# Shaping an antibody against Cryptosporidium small nuclear ribonucleoprotein E

The target, Cryptosporidium small nuclear ribonucleoprotein E, or possibly one domain of it: MSSQTKRKTQKMMLQPINQIFHLFTSKQKVQIWLYDHKDLVLEGVIQGFDEYMNIVLDQASEVYTKKEVRKETSVGKLLLRGENISLICECK

The starting antibody Fv: VH: EVQLVQSGAEVKKPGASVKVSCKASGYTFAYRITHWVRQAPGQGLEWIGGIFPLFDMPIYRRKFQGRVTMTADTSTSTVYMELSSLRSEDTAVYYCARRESKSFEYWGQGTLVTVSS VL: DVQVTQSPSSLSASVGDRVTITCRSSQSVYTRYGSDFFSWYLHKPGKAPQLLIYEDSNRASGVPDRFSGSGSGTDFTLTISSLQPEDFATYYCMQSIAQVETFGQGTKVEIK

Here is the predicted structure of the unmutated complex.
Amino acid sequence: MSSQTKRKTQKMMLQPINQIFHLFTSKQKVQIWLYDHKDLVLEGVIQGFDEYMNIVLDQASEVYTKKEVRKETSVGKLLLRGENISLICECK
Amino acid sequence: EVQLVQSGAEVKKPGASVKVSCKASGYTFAYRITHWVRQAPGQGLEWIGGIFPLFDMPIYRRKFQGRVTMTADTSTSTVYMELSSLRSEDTAVYYCARRESKSFEYWGQGTLVTVSS
Amino acid sequence: DVQVTQSPSSLSASVGDRVTITCRSSQSVYTRYGSDFFSWYLHKPGKAPQLLIYEDSNRASGVPDRFSGSGSGTDFTLTISSLQPEDFATYYCMQSIAQVETFGQGTKVEIK
């Protein structure tokens, strides 16, 4: 699913910042995709965020998957620039 | 044009509370965090906290936790900062500020709060 | 709490001098996917602080090119290449991490 589709979604109840707030208050583990890192998923718990969707992710790890080979590297606390984020969802 | 206009100077006695207002205009108020920064005489700038009006979500510097309350009134585009149990060292100029590109580009004119016995 | 230590606390300089001010953050944060959110401010008595540098090295609108910012990780530097009479003021760095802001203690630049 392309990030273009998510950006063109009509004004509904779910805005990106509202989803971040919900995940922050629920303390759920999240997955984050970045525009410029297609084989990489960041996982962790949202520790803080701002109005530009910059995020501090705690208990964070880099999950790199290429050709069915998965590598996970723990990085602890991670600062994430909002404009690099293409998708945020619950970790399942 | 972005503007932040603060309430006037206050003189208070130790143990009292003060409530400073900051009226915003020129932007979508609810979607921007309003921050508060103070400078006591002869001291540096000190961040107190901020409030994200969209979520009614304040964040305070630990030093001020329990003494400061920040609220936002979206109908008037106004943020309030209340500081209780005032001490002489709370004498300072209090600024509200708003970030642009992750830095404080817009500042209120400042509000002098004097705490004197 | 994050601490930002600014150095020196004060300095005396003459017009034309090169001035360097440094800040060091106690925060250890993995920043590969973020930008360093350091900014620099000039503050004169009776006025609101003025933004000089944002996002480590970008000059704010109207700021002369004698001001430059640099650094990475936890160490950041403001340089004034040729000090002018209007530059005698107190300078502050600030680290922004999401919605939490931390100022350095300030550096007073005085005329020699």
């Amino acid at each position: 699913m392309s990030s273009q589709t998510k950006r063109k979604t009509q004004k509904m109840m779910l805005q990106p910042i509202n989803q971040i707030f919900h995940l922050f208050t629920s303390k759920q583990k999240v997955q984050i995709w970045l525009y410029d890192h297609k084989d990489l998923v960041l996982e962790g718990v949202i520790q803080g965020f701002d109005e530009y969707m910059n995020i501090v992710l705690d208990q964070a790890s880099e999950v790199y998957t290429k050709k069915e080979v998965r590598k996970e590297t723990s990085v602890g606390k991670l600062l994430l620039r909002g404009e690099n984020i293409s998708l945020i969802c619950e970790c399942k | 044009e972005v503007q932040l206009v603060q309430s006037g100077a206050e003189v208070k006695k130790p143990g009292a509370s003060v409530k400073v207002s900051c009226k915003a205009s020129g932007y979508t108020f609810a979607y921007r965090i309003t921050h508060w920064v103070r400078q006591a005489p002869g001291q540096g700038l000190e961040w107190i906290g901020g409030i994200f009006p969209l979520f009614d979500m304040p964040i305070y510097r630990r030093k001020f936790q329990g003494r400061v309350t920040m609220t936002a009134d979206t109908s008037t585009s106004t943020v309030y900062m209340e500081l209780s149990s005032l001490r002489s060292e709370d004498t300072a100029v209090y600024y509200c500020a708003r970030r642009e590109s992750k830095s404080f580009e817009y500042w209120g004119q400042g509000t002098l709060v004097t705490v004197s016995s | 709490d994050v601490q930002v230590t600014q150095s020196p606390s004060s300095l005396s300089a003459s017009v034309g001098d090169r001035v360097t001010i440094t800040c060091r953050s106690s925060q250890s944060v993995y920043t590969r996917y973020g930008s360093d959110f350091f900014s620099w401010y000039l503050h004169k008595p009776g006025k609101a602080p003025q933004l000089l540098i944002y996002e480590d090295s970008n000059r704010a609108s109207g700021v002369p090119d004698r001001f430059s910012g640099s650094g990475s990780g936890t160490d950041f530097t403001l340089t004034i290449s040729s000090l002018q009479p209007e530059d005698f003021a107190t300078y502050y760095c600030m680290q922004s991490i999401a919605q939490v802001e931390t100022f350095g203690q300030g550096t007073k630049v005085e005329i020699k």

The target site spans a hydrophobic patch (I17, F21, F24, F49), an acidic pair (D50, E51) beside Y52, and a strand (K77 to L80) leading to R81. Antibody residues are always marked heavy or light and numbered sequentially along each chain; unmarked residues are the target's.

All structures and shifts in binding here are computed, not measured. Each mutant is compared with the parent, the best design so far.

## 1. Heavy F55→W + light Y30→L

Q: What comes of a larger ring in CDR-H2 and a lost ring in CDR-L1?

A: The pair is predicted to diminish binding. Tryptophan covers the same I17, N18, F21 and F49 as phenylalanine, while leucine gives up hydrogen bonds to E62 and the K77 backbone. Bonds to Y52 and R81 vanish elsewhere. Either change could be responsible.

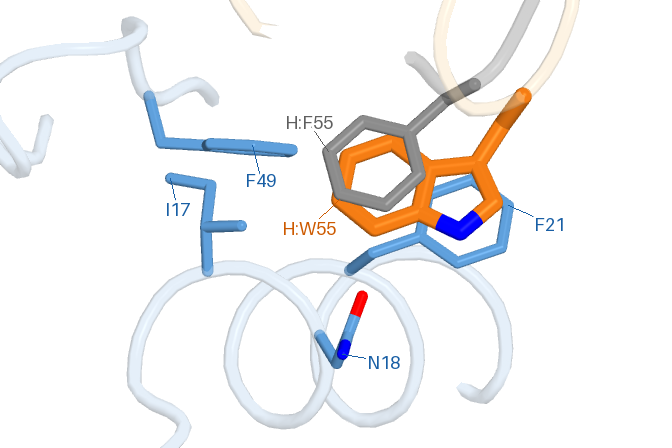
Heavy F55→W beside I17, N18, F21 and F49, with the old side chain gray, the new orange and target residues blue. Only one of the repeated predictions is pictured each time, with dashes for its possible hydrogen bonds; some don't hold up in repeat predictions, and the text doesn't count them.

## 2. Heavy F55→M + light V29→L

Q: How do two hydrophobic swaps fare?

A: Predicted binding barely moves, so the parent stays. Methionine loses F49 but keeps I17, N18 and F21; leucine loses L78 but keeps K77 and L79. Both positions appear to tolerate some variation in shape.

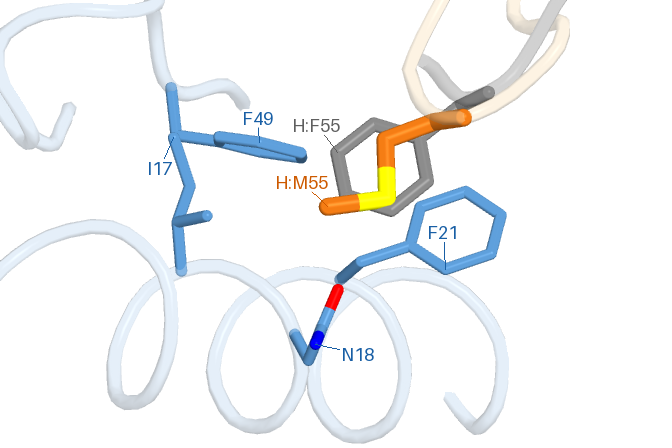
Heavy F55→M beside I17, N18, F21 and F49.

## 3. Heavy E100→Q

Q: What if CDR-H3 sheds a negative charge?

A: This is expected to help, and the mutant becomes the parent. Glutamate and glutamine both merely graze Y52, so the contacts do not explain the gain.

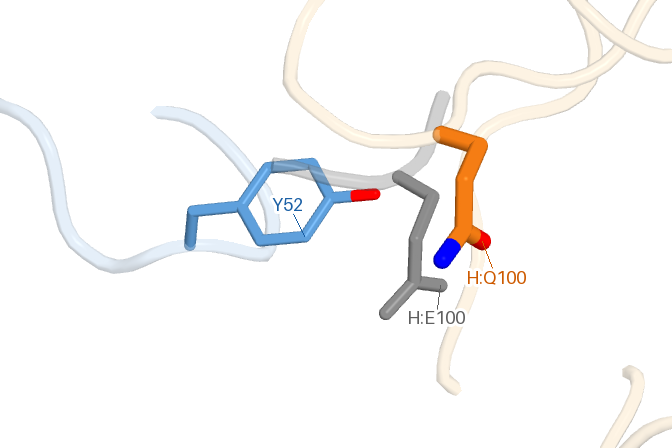
Heavy E100→Q near Y52.

## 4. Heavy F55→E + light D36→E

Q: How does glutamate suit these two positions?

A: Binding is predicted to diminish sharply. Heavy E55 retains only N18, and its neighbors heavy F52 and heavy M57 lose F49 and F24 respectively. A charge plausibly suits this greasy patch poorly, though it is not tested alone. Either acid at light 36 only brushes L79.

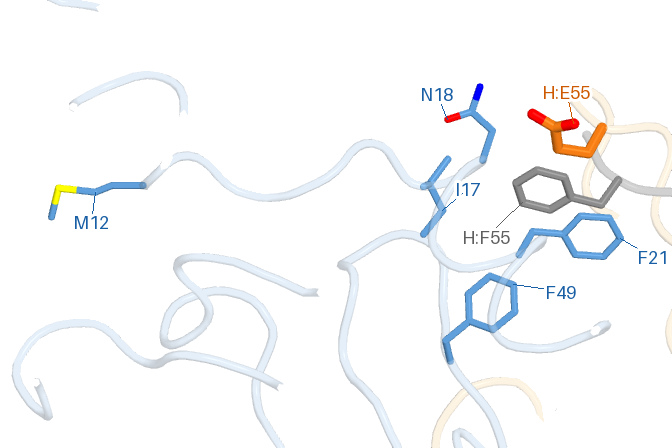
Heavy F55→E among M12, I17, N18, F21 and F49.

## 5. Heavy R32→N + heavy R99→L

Q: What happens when two arginines give way to neutral residues?

A: This is expected to hurt badly. In the parent, heavy R99 forms salt bridges with D50 and E51, which leucine cannot do, while heavy R32 hardly reaches E51. Lost charge pairing is a likely cause, but the mutant cannot be placed reliably on the target, so its contacts are unknown.

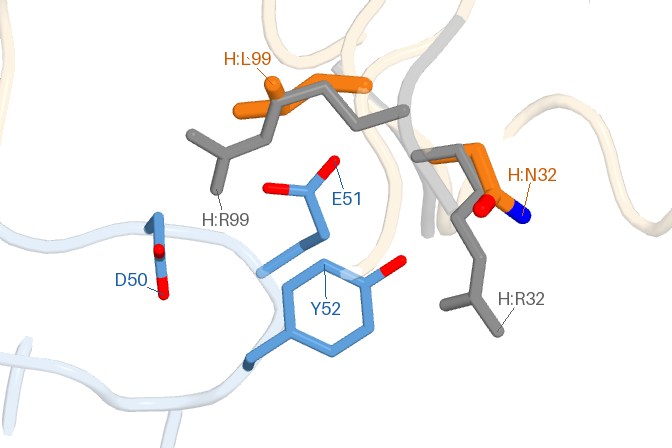
Heavy R32→N + heavy R99→L laid onto the parent's pose, with D50, E51 and Y52.

## 6. Heavy K102→Y + light Q99→S

Q: What about a ring in CDR-H3 and a shorter side chain in CDR-L3?

A: Together they are predicted to boost binding, and both carry forward. Lysine sits near the like-charged R81, whereas tyrosine hydrogen-bonds to it and rests against Y52. Serine preserves glutamine's bond to the F49 backbone and touches D50. Relief of repulsion may contribute, though neither change is isolated.

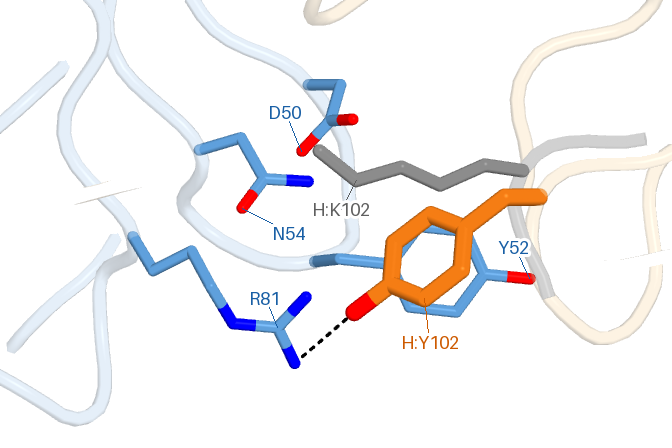
Heavy K102→Y with D50, Y52, N54 and R81.

## 7. Light V29→F

Q: Does extra bulk matter here in CDR-L1?

A: Binding is expected to hold level, and valine stays. The ring keeps K77 and L79 but loses L78, so greater size brings it no new partner.

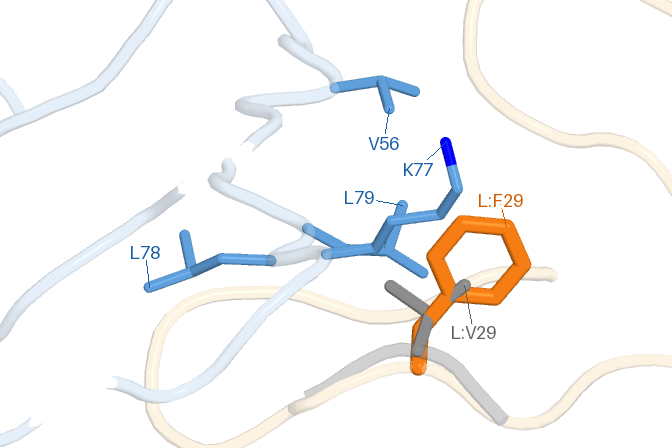
Light V29→F with V56, K77, L78 and L79.

## 8. Heavy Y31→M + heavy Q100→K + light G34→V

Q: What follows from altering three loops at once?

A: The trio is expected to hurt. The heavy positions remain at the fringes of E51 and Y52. Valine meets L79, L80 and R81, but glycine's backbone bond to L79 disappears, as does that of light Y33 to R81. A branched residue may distort this backbone pairing, although the heavy changes could also matter.

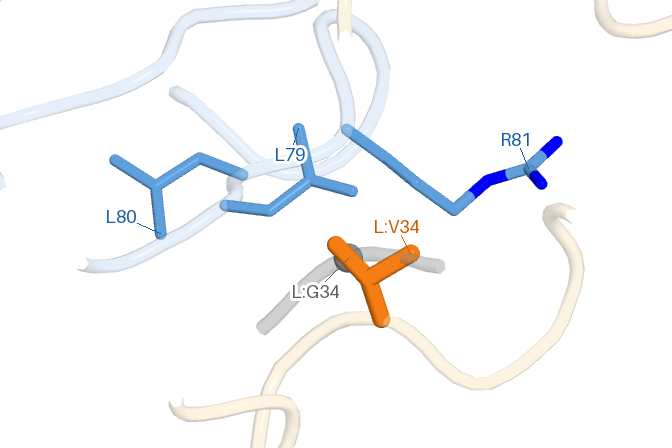
Light G34→V beside L79, L80 and R81.

## 9. Light S35→G

Q: What does removing this small CDR-L1 side chain do?

A: Little, by prediction, and the parent stands. Serine only skims L79 and R81, and glycine still skims L79. Elsewhere, light E55 gains a salt bridge to R81 while light G34 loses its backbone bond to L79, perhaps an even trade.

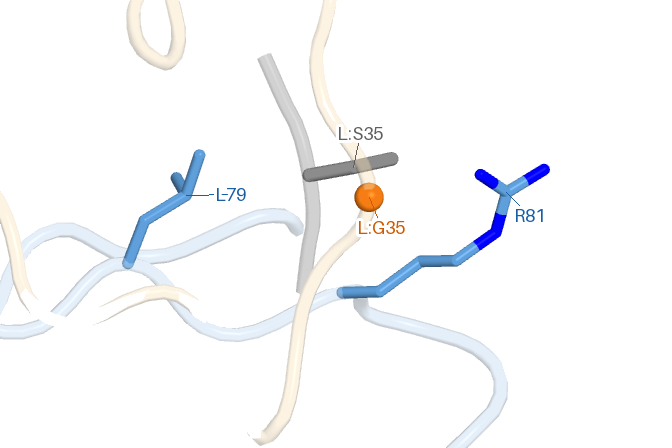
Light S35→G near L79 and R81.

## 10. Light Y33→H + light G34→L

Q: Suppose one CDR-L1 residue shrinks while its neighbor grows?

A: The prediction is diminished binding. Tyrosine lies against L34, H37, L40, L42 and L78 and hydrogen-bonds to E62; histidine keeps only a backbone bond to N84. Leucine adds packing along L79 to R81, apparently too little to compensate, and light Y30 also loses hold of E62 and L78.

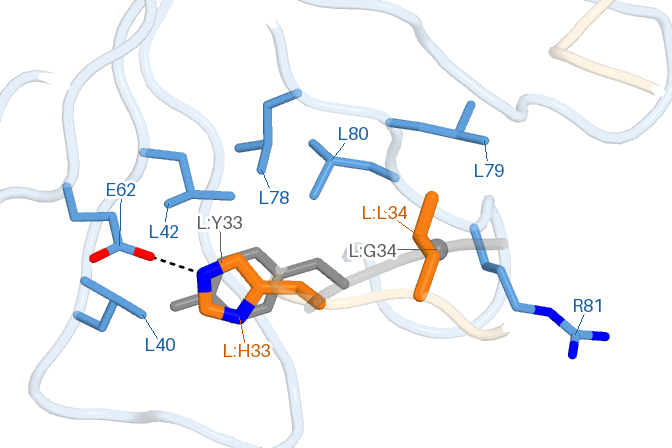
Light Y33→H + light G34→L with L40, L42, E62 and L78 to R81.

## 11. Heavy Y31→Q + heavy Y102→F + light A98→R

Q: What if two tyrosines go and CDR-L3 gains an arginine?

A: This set is expected to hurt greatly. Phenylalanine lacks the hydroxyl for bonding to R81 and shifts from Y52 to N54. Arginine leaves alanine's F49 contact and reaches I55, V56 and L79, while light S99 loses F49 and D50, suggesting crowding. Heavy 31 stays marginal, and the blame cannot be apportioned.

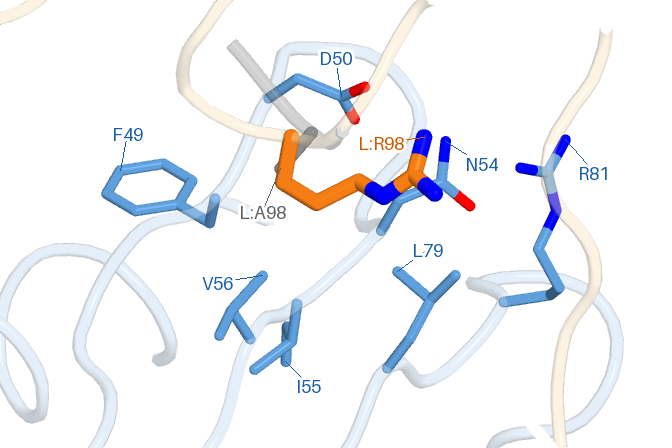
Light A98→R among F49, D50, N54, I55, V56 and L79.

## 12. Heavy Q100→E + light G34→A + light S35→G

Q: How does restoring glutamate combine with two small CDR-L1 changes?

A: The combination is predicted to boost binding and becomes the parent. Alanine nestles against L79, L80 and R81, with a backbone bond to R81 replacing glycine's to L79. Light G35 makes no lasting contact, and heavy E100 grazes R7 and Y52. A methyl group may fit where valine and leucine are too large, but each arrives with different companions, so credit stays with the set.

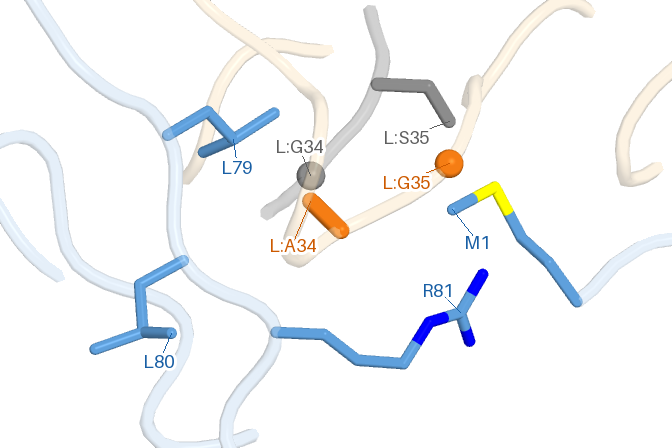
Light G34→A + light S35→G beside L79, L80 and R81.

## 13. Light V29→F

Q: How does this phenylalanine behave in the remodelled loop?

A: Predicted binding is again about the same, and valine remains. The ring trades L78 for V56, while light A34 loses R81 and light T31 loses L79. The extra reach seems to bring no net benefit.

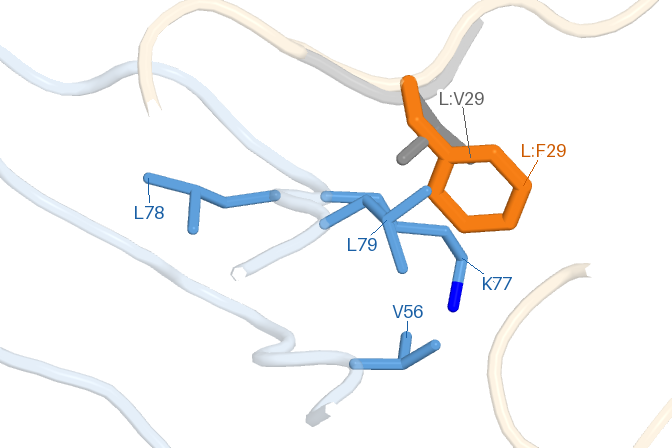
Light V29→F beside V56, K77, L78 and L79.

## 14. Heavy E105→D

Q: Does shortening a CDR-H3 acid by one carbon matter?

A: Yes, it is expected to hurt. Glutamate forms a salt bridge with R7, whereas aspartate finds no stable partner, presumably because it falls short. New contacts elsewhere in the loop do not appear to make up the loss.

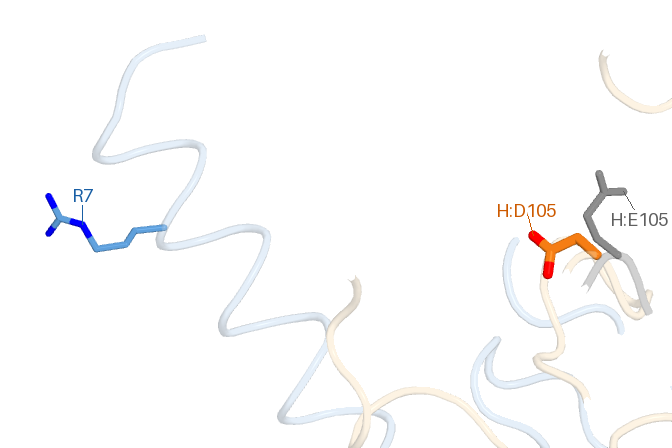
Heavy E105→D near R7.

## 15. Light Y30→K

Q: What happens when lysine replaces this CDR-L1 tyrosine?

A: Binding is predicted to be essentially unchanged, and the parent is kept. Tyrosine's contacts with E62, V75 and L78 go, but the backbone bonds to K77 and L79 survive. Since leucine in mutant 1 loses the K77 bond, backbone pairing may matter more here than the ring.

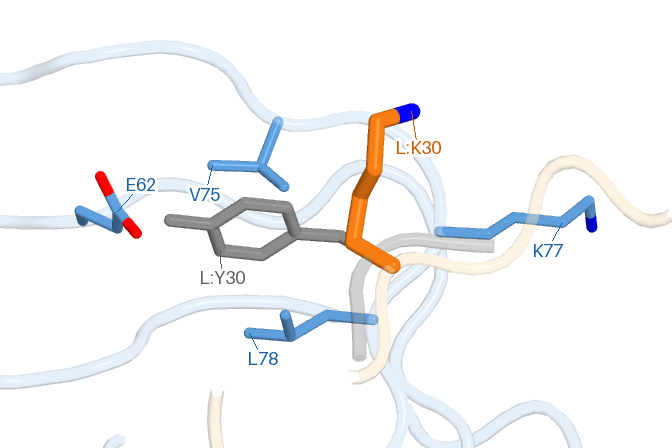
Light Y30→K with E62, V75, K77 and L78.

## What the target wants

The best design overall is mutant 12: VH: EVQLVQSGAEVKKPGASVKVSCKASGYTFAYRITHWVRQAPGQGLEWIGGIFPLFDMPIYRRKFQGRVTMTADTSTSTVYMELSSLRSEDTAVYYCARRESYSFEYWGQGTLVTVSS VL: DVQVTQSPSSLSASVGDRVTITCRSSQSVYTRYAGDFFSWYLHKPGKAPQLLIYEDSNRASGVPDRFSGSGSGTDFTLTISSLQPEDFATYYCMQSIASVETFGQGTKVEIK

It carries heavy K102→Y + light G34→A + light S35→G + light Q99→S, and is predicted to bind far better than the start.

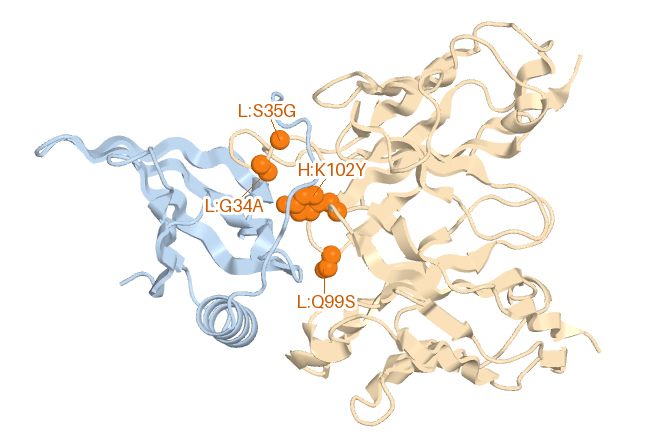
The final complex, with the target pale blue, the antibody pale orange and side chains that differ from the start as orange spheres.

On the heavy chain, the predictions favor a hydrophobic residue at 55 against I17 and F21, arginine at 99 for D50 and E51, tyrosine at 102 for Y52 and R81, and glutamate at 105 to reach R7. On the light chain, they favor backbone pairing along K77 to R81, tyrosine at 33, and small residues at 34, 35, 98 and 99. Light 29 accepts several hydrophobic shapes, and light 30 tolerates lysine.

They disfavor a shorter acid at heavy 105 and, judging from combined changes, an acid at heavy 55, loss of charge at heavy 99, lysine at heavy 102, and bulk at light 34 or light 98.